# Minibinder variants against E. coli lipoate-protein ligase A

The starting design is a 72-residue minibinder that lays its second strand along a strand in the BPL/LPL catalytic domain of Escherichia coli lipoate-protein ligase A. All structures and outcomes here come from prediction, not measurement.

Target sequence: PATQRVLFLWRNADTVVIGRAQNPWKECNTRRMEEDNVRLARRSSGGGAVFHDLGNTCFTFMAGKPEYDKTISTSIVLNALNALGVSAEASGRNDLVVKTVEGDRKVSGSAYRETKDRGFHHGTLLLNADLSRLANYLNPDKKKLAAKGITSVRSRVTNLTELLPGITHEQVCEAITEAFFAHYGERV

Starting binder: GIRWEFEDNSDFEAVYEFIEEQLRTYNVKQGMVFIIDEDRGRPYEITINQFPDGSHRLRLREAPLSELLRYR

A model of the two together, with the target as the first chain:
């Protein structure tokens, strides 16, 4: 129903996520993944493989139309980060960044989806993600490209634990939950 | 599989469908869903926990906001 406002917070056990069109037999070292108990998942969007672990805090905001507004859910996440002491800003359509003397560093990415009657704002916060593990689970001919991509990504992102040593998934989730209820619960 | 510890509430069918899609697609370890519905007056919480065999338990709870925010 249009009156519902939903916040879903989760994290994945170790998972390689491939894009819609990728062939896992050509892309992934499935033997190594089985040995390490790493699950394979296929997302509905295109693009290359990524690795999710318990250091990636996932969120989804869902609301009925016409009340759905991704700027509201973005502000909720920004308010949560500011409450934790992280001065983050929206950058472009999909990213949240913090500014450093060396440039902007991404702490969150988002994607959006709408159906006829609902809108969805999905995202992740980089809590303590191990971006280097993806290379372990790719076939050898893919490892060099993944390693180069990982190096580039590391220079443009930061994990929240680097900004707030000791911050936990539970603390981040509590902050987002409090911001969510502060925004919507005041109307009840 | 998914083990629902409550009877379906048709008002939340879209939420259940989304959760099932995520559980089927990803290796979700743990999760929490909060629902505010202007028509109901109190928020709802769905907790999600994964069993060792990979299946999930989902538990729905309706509670005042103060009780839900005690998970600090």
């Amino acid at each position: 129903p249009a009156t519902q406002r939903v916040l879903f917070l989760w994290r994945n056990a170790d998972t390689v996520v491939i894009g819609r069109a990728q062939n896992p037999w050509k892309e992934c070292n499935t033997r190594r993944m089985e040995e390490d108990n790493v699950r394979l998942a296929r997302r509905s969007s295109g693009g290359g493989a990524v690795f999710h672990d318990l250091g990636n805090t996932c969120f989804t905001f869902m609301a009925g139309k016409p009340e759905y507004d991704k700027t509201i859910s973005t502000s909720i996440v920004l308010n949560a980060l500011n409450a934790l002491g992280v001065s983050a800003e929206a950058s472009g359509r999909n990213d949240l960044v913090v500014k450093t003397v060396e440039g902007d560093r991404k702490v969150s990415g988002s994607a959006y989806r709408e159906t006829k009657d609902r809108g969805f704002h999905h995202g992740t916060l980089l809590l303590n993600a191990d971006l280097s593990r993806l290379a372990n689970y790719l076939n050898p001919d893919k490892k060099k490209l993944a390693a180069k991509g990982i190096t580039s990504v590391r220079s443009r992102v930061t994990n929240l634990t680097e900004l707030l040593p000791g911050i936990t998934h539970e603390q981040v989730c509590e902050a987002i939950t409090e911001a969510f209820f502060a925004h919507y619960g005041e109307r009840v | 599989g998914i083990r629902w510890e409550f009877e379906d509430n048709s008002d939340f069918e879209a939420v259940y469908e989304f959760i099932e899609e995520q559980l089927r697609t990803y290796n979700v370890k743990q999760g929490m869903v909060f629902i505010i519905d202007e028509d109901r007056g109190r928020p709802y919480e769905i907790t999600i926990n994964q069993f060792p065999d990979g299946s999930h338990r989902l538990r729905l709870r309706e509670a005042p906001l103060s009780e839900l925010l005690r998970y600090r």

Binder residues 29 to 38 form backbone hydrogen bonds with the target between R11 and T3. The binder's first helix covers target F8, T60, M62 and F120, and the following loop reaches target A13 and R39. Binder F34, I36 and the second helix meet a target helix around F181. Each mutant is made from, and compared with, the best design so far, called the baseline.

Mutant 1: D11->Y/Q30->F. Binder D11 and Q30 use their backbones to hydrogen-bond with target Q4 and R11, respectively. Predicted affinity is about the same, and the starting design remains the baseline. Y11 keeps its bond and rests against target P1 and Q4, while F30 contacts target R11 without the backbone pairing. The added packing may offset the lost bond.

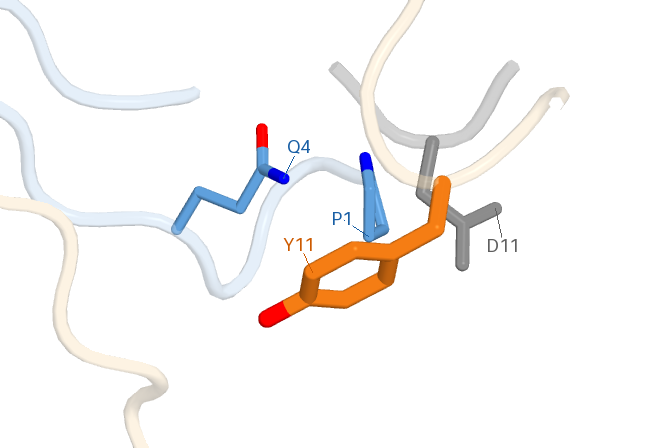
D11->Y beside target P1 and Q4, with the old side chain gray, the new one orange and target residues blue. The close-ups each come from a single predicted structure, whose polar contacts are dashed; the text follows the consensus of the predictions, so the two can differ.

Mutant 2: A14->M/F34->L. A14, in the first helix, only grazes target R118, while strand residue F34 sits among target L7, T177, F180 and F181. Predicted affinity rises, and both mutations enter the baseline. M14 now lies against target R118, and L34 keeps the partners phenylalanine had. Methionine's longer reach is a plausible cause, although neither mutation is tested alone.

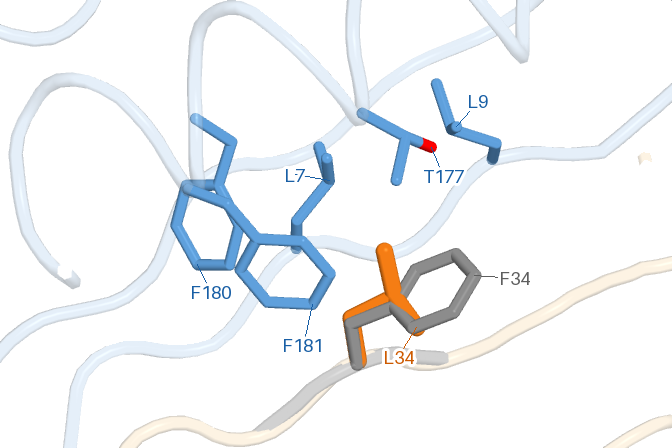
F34->L with target L7, L9, T177, F180 and F181.

Mutant 3: K29->V/P43->L. K29 pairs its backbone with target R11 and touches target L54; P43, in the third strand, contacts target F181. The pair is predicted to stabilize the complex and is carried forward. V29 adds contact with target A13, whereas L43 only brushes target F181. Valine favors strands, and replacing proline restores a backbone NH, so either mutation may support the binder's sheet.

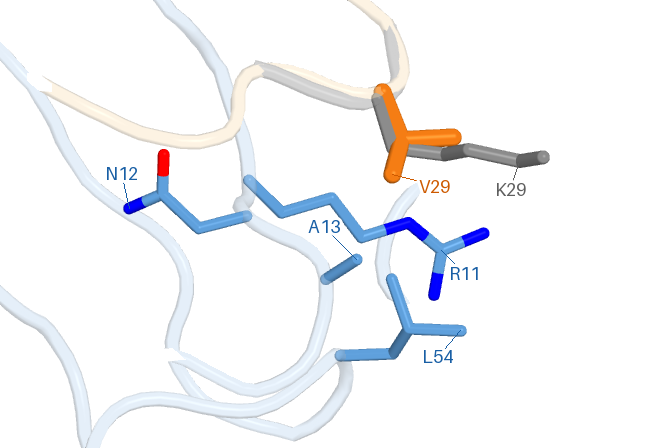
K29->V with target R11, N12, A13 and L54.

Mutant 4: V28->I/M32->K. Loop residue V28 leans on target W10, and M32 pairs with the backbone of target L9. There is no clear predicted change, so the baseline stays. I28 also reaches target F8, and K32 preserves the pairing, which probably depends little on the side chain.

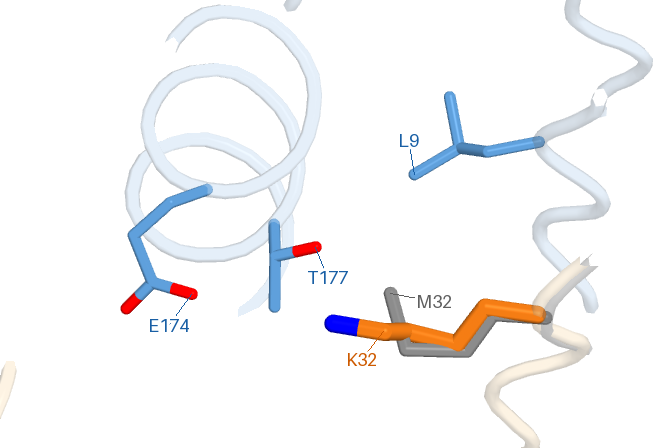
M32->K with target L9, E174 and T177.

Mutant 5: M32->K/I35->V. M32 has its backbone bond to target L9, and I35 lies against target Q4 and V6. Predicted affinity holds level, and neither mutation is kept. Here K32 forms a salt bridge with target E174, while V35 retains isoleucine's partners. The bridge may do little more than repay the cost of drawing the charges out of water.

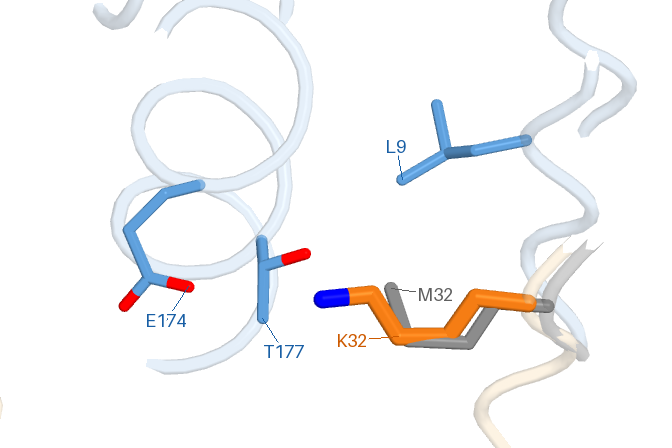
M32->K shown alongside target L9, E174 and T177.

Mutant 6: Q30->D/L34->F. Q30 hydrogen-bonds to target R11 and touches target H169; L34 sits among target L7, T177, F180 and F181. The prediction is neutral, leaving the baseline in place. D30 makes a salt bridge with target R11, and F34 covers most of leucine's patch. Both seem to exchange one workable interaction for another.

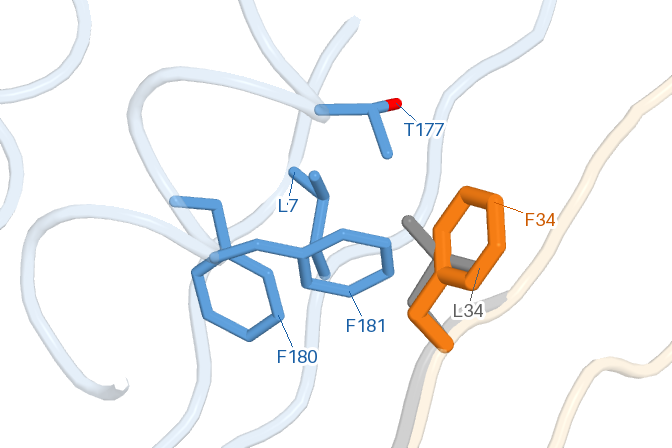
L34->F with target L7, T177, F180 and F181.

Mutant 7: Q30->E/I35->V. Q30 engages target R11 and H169, and I35 contacts target Q4 and V6. The mutant is expected neither to help nor to hurt, and is set aside. E30 forms a salt bridge with target R11 but also lies near target E170, so attraction and repulsion may cancel. V35 again keeps the same partners.

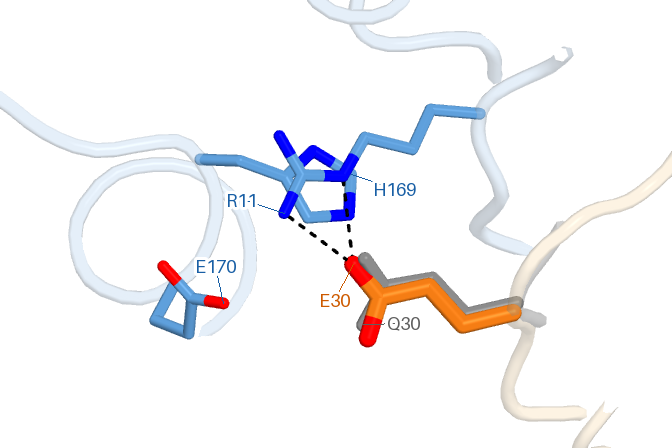
Q30->E with target R11, H169 and E170.

Mutant 8: L23->E/N27->D. Helix residue L23 has only marginal contact with target R39. Loop residue N27 makes backbone hydrogen bonds with target N12 and A13 and rests against target R39. Predicted affinity falls sharply, and the mutant is dropped. E23 remains marginal, D27 holds only target A13, and neighboring binder Y26 loses target V17 and R39. Despite the nearby arginine, the added negative charge appears to unsettle this loop, though either mutation could be responsible.

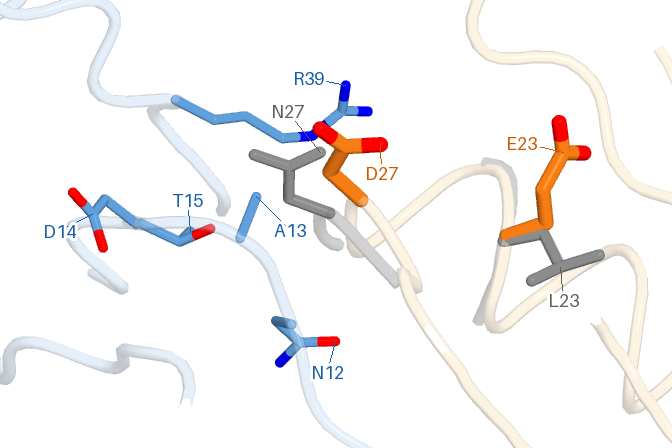
L23->E/N27->D with target N12, A13, D14, T15 and R39.

Mutant 9: Q22->W/L68->W. Q22, in the first helix, touches target F8; L68, in the second, fits against target F181, Y184, G185 and V188. The result is a predicted loss, and the baseline stands. W22 adds target W10, F120 and H122 and a hydrogen bond to target T60, but W68 retains only target F181. Binder R24 and Y26 also lose their bonds to target R39. The bulky rings may displace more useful contacts than they create.

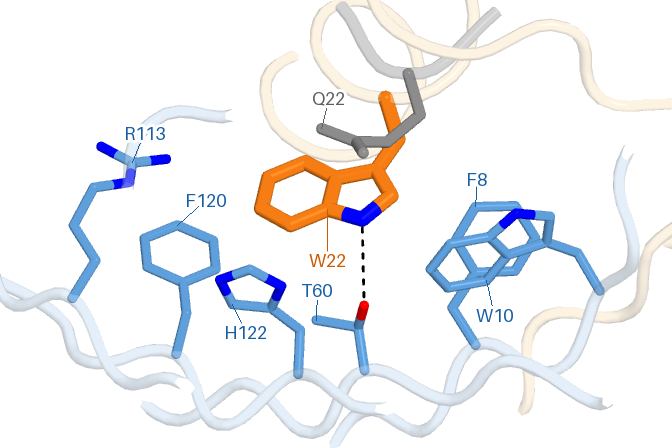
Q22->W with target F8, W10, T60, R113, F120 and H122.

Mutant 10: D37->L/Y71->K. Strand residue D37 hydrogen-bonds to target Q4, and Y71, in the second helix, lies across target E178, F181 and A182. These mutations are predicted to destabilize the complex and are discarded. L37 still touches target Q4 but cannot make the side-chain bond, and K71 finds no lasting partner. Losing the bond, the aromatic packing or both probably accounts for this.

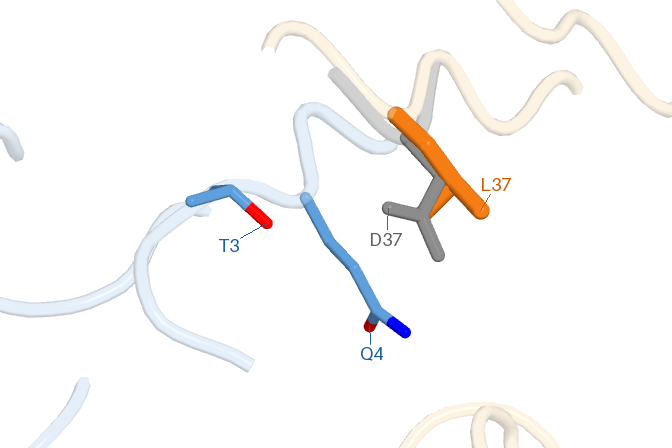
D37->L with target T3 and Q4.

Mutant 11: L34->V/D39->S. L34 contacts target L7, T177, F180 and F181, and loop residue D39 hydrogen-bonds to target T3. Predicted affinity hardly moves, so the baseline is retained. S39 keeps the bond. V34 covers less surface but preserves the backbone pairing and its contact with target F180 and F181, which may be enough at this position.

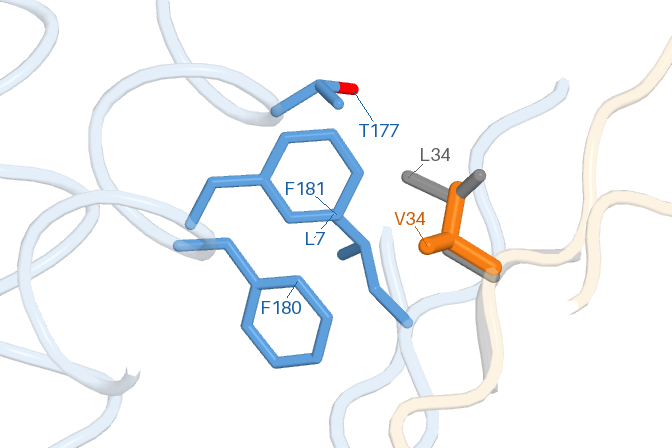
L34->V with target L7, T177, F180 and F181.

Mutant 12: I36->Y/E38->D. Strand residue I36 nestles against target F180, F181 and Y184, and E38 forms a salt bridge with target R187. The combination is expected to hurt and is not kept. Y36 trades target F181 for R5 and V188, while D38 bridges to target R5 as well as R187. Between them, binder D37 loses target Q4. Tyrosine may be too large to fit without shifting this end of the strand.

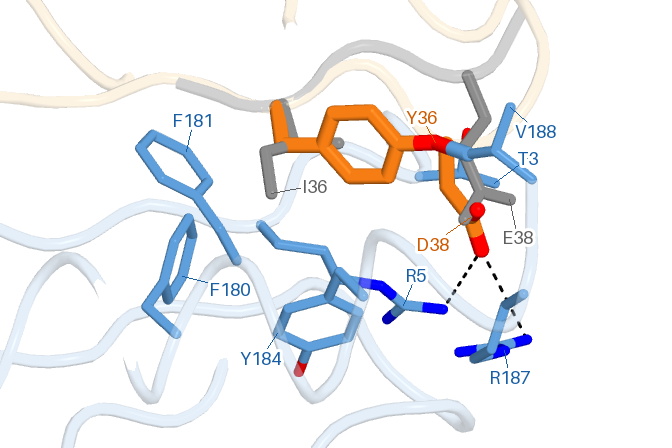
I36->Y/E38->D with target R5, F180, F181, Y184, R187 and V188.

Mutant 13: I36->E/L68->M. Both original side chains contact target F181 and Y184, within a largely hydrophobic patch. Predicted affinity falls, and the baseline is unchanged. E36 gains a salt bridge with target R5 but loses target Y184, and M68 has no consistent contact. The bridge probably cannot compensate for placing a charge against aromatic rings and giving up leucine's packing.

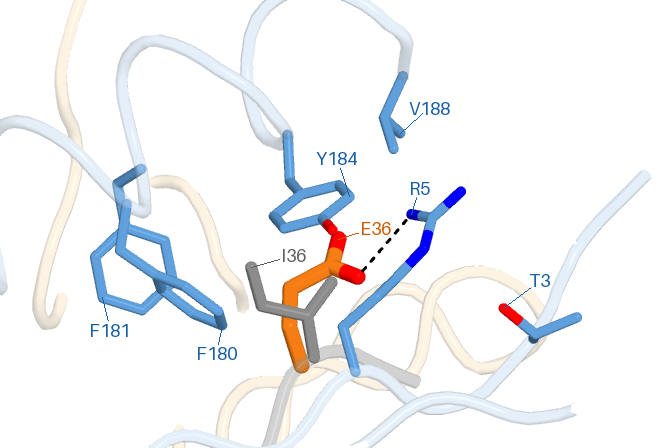
I36->E with target T3, R5, F180, F181, Y184 and V188.

Mutant 14: M14->Q/T25->V. M14 rests on target R118, and T25, at the end of the first helix, skims target R39, A41 and R42. With no appreciable predicted gain or loss, the baseline stays. Q14 maintains the packing and hydrogen-bonds to target D117 and R118, while V25 remains peripheral. A polar side chain of similar length seems able to stand in for methionine.

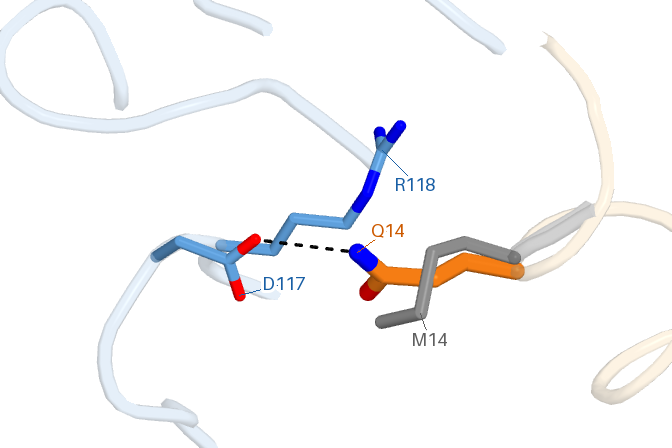
M14->Q with target D117 and R118.

Mutant 15: I36->Q/D37->L. I36 contacts target F180, F181 and Y184, and D37 bonds to target Q4. A predicted loss follows, so neither mutation is adopted. Q36 hydrogen-bonds to the backbone of target Y184 but leaves the phenylalanines, and L37 again lacks aspartate's bond. Reduced hydrophobic burial and the missing polar contact could each contribute.

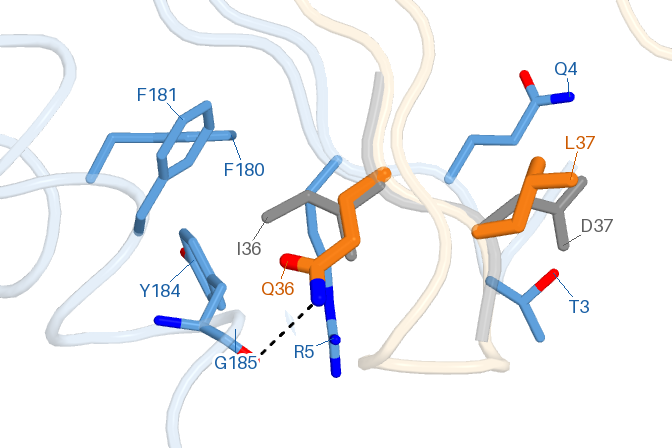
I36->Q/D37->L with target Q4, R5, F180, F181 and Y184.

Mutant 16: F18->D/L65->M. F18 projects from the first helix onto target F8, T60 and F120, and L65, in the second, touches target V188. This mutant is predicted to destabilize the complex and is left behind. D18 forms a salt bridge with target R113 but loses target F8 and T60, while M65 adds target F181 and G185. Putting a short, charged side chain on a hydrophobic surface is the likelier cause.

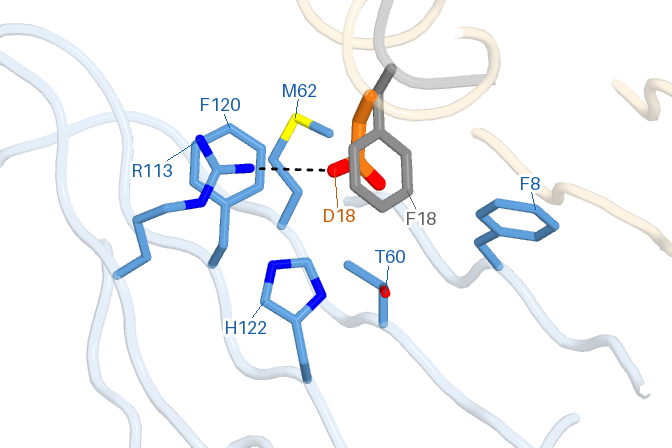
F18->D with target F8, T60, M62, R113, F120 and H122.

Mutant 17: F12->L/L34->F. Loop residue F12 lies against target Q4, and L34 contacts target L7, T177, F180 and F181. Predicted affinity rises slightly, making this the new baseline. L12 scarcely reaches target Q4, F34 keeps leucine's partners, and binder N27 gains a hydrogen bond to the backbone of target D14. The contacts at the mutated positions do not explain the small gain.

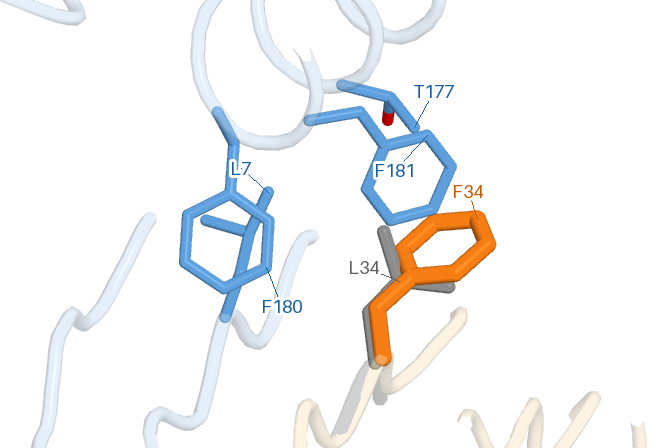
L34->F shown alongside target L7, T177, F180 and F181.

Mutant 18: F18->L/I35->V. In this baseline, F18 touches target F8, T60, M62 and F120, and I35 touches target Q4 and V6. Predicted affinity is essentially unchanged, and the mutations are not retained. Both smaller side chains reach the same partners. Together with mutant 16, this suggests that hydrophobic character matters more than an aromatic ring at binder position 18.

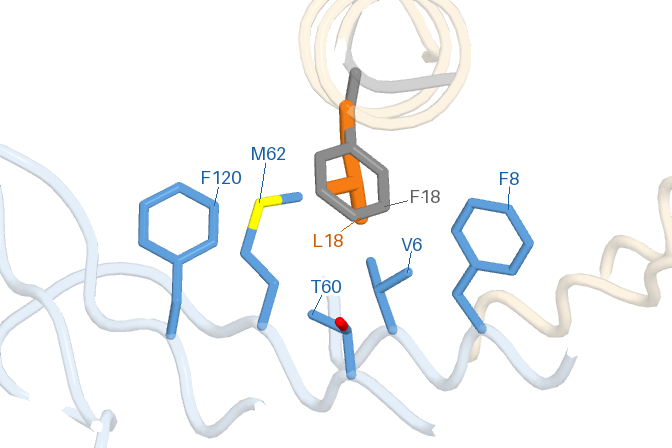
F18->L with target V6, F8, T60, M62 and F120.

Mutant 19: T25->Y/D39->H. T25 lightly contacts target R39, A41 and R42, and D39 hydrogen-bonds to target T3. The predicted effect is negligible, and the baseline holds. Y25 only skirts target A41 and R42, and H39 touches target T3 without the bond. Both side chains probably lie too near the edge of the interface to matter much.

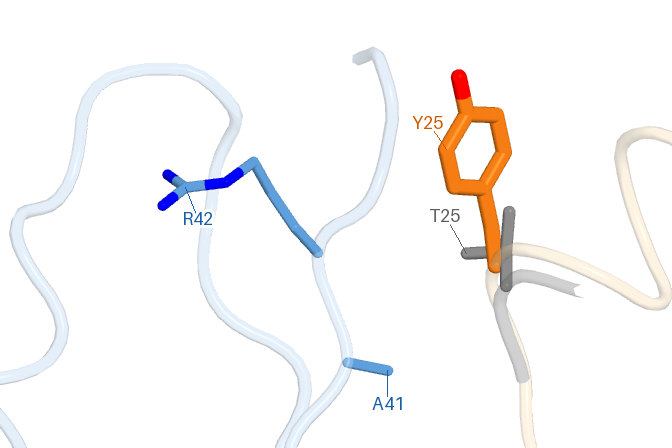
T25->Y with target A41 and R42.

The best design overall is mutant 17, with a large predicted gain over the start. It carries F12->L/A14->M/K29->V/P43->L, and position 34 has returned to phenylalanine.

Final binder: GIRWEFEDNSDLEMVYEFIEEQLRTYNVVQGMVFIIDEDRGRLYEITINQFPDGSHRLRLREAPLSELLRYR

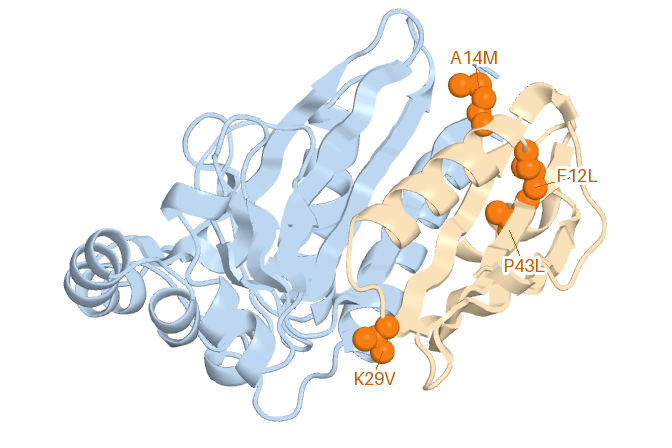
The final complex, with the target pale blue, the binder pale orange and side chains that differ from the start as orange spheres.

The predictions favor a binder that pairs a strand with target R5 to R11 and flanks it with well-fitted hydrophobic side chains. Against the target helix around F181, they favor isoleucine at binder position 36, leucine at 68 and tyrosine at 71, while 34 accepts phenylalanine, leucine or valine. Over target F8, binder position 18 takes phenylalanine or leucine. The favored designs also have methionine or glutamine at 14, valine at 29 and leucine at 43, with asparagine at 27 and aspartate at 37 supplying hydrogen bonds at either end of the strand. Binder positions 25, 30, 32, 35 and 39 tolerate the substitutions tried. Because the mutations come in pairs, these individual preferences are inferences.

The predictions argue most strongly against adding acidic residues at binder positions 23 and 27 together. They also disfavor designs with aspartate at 18, a polar or oversized residue at 36, leucine at 37, or tryptophans at 22 and 68. New salt bridges bring no predicted gain in these mutants and appear to be a poor trade for hydrophobic packing.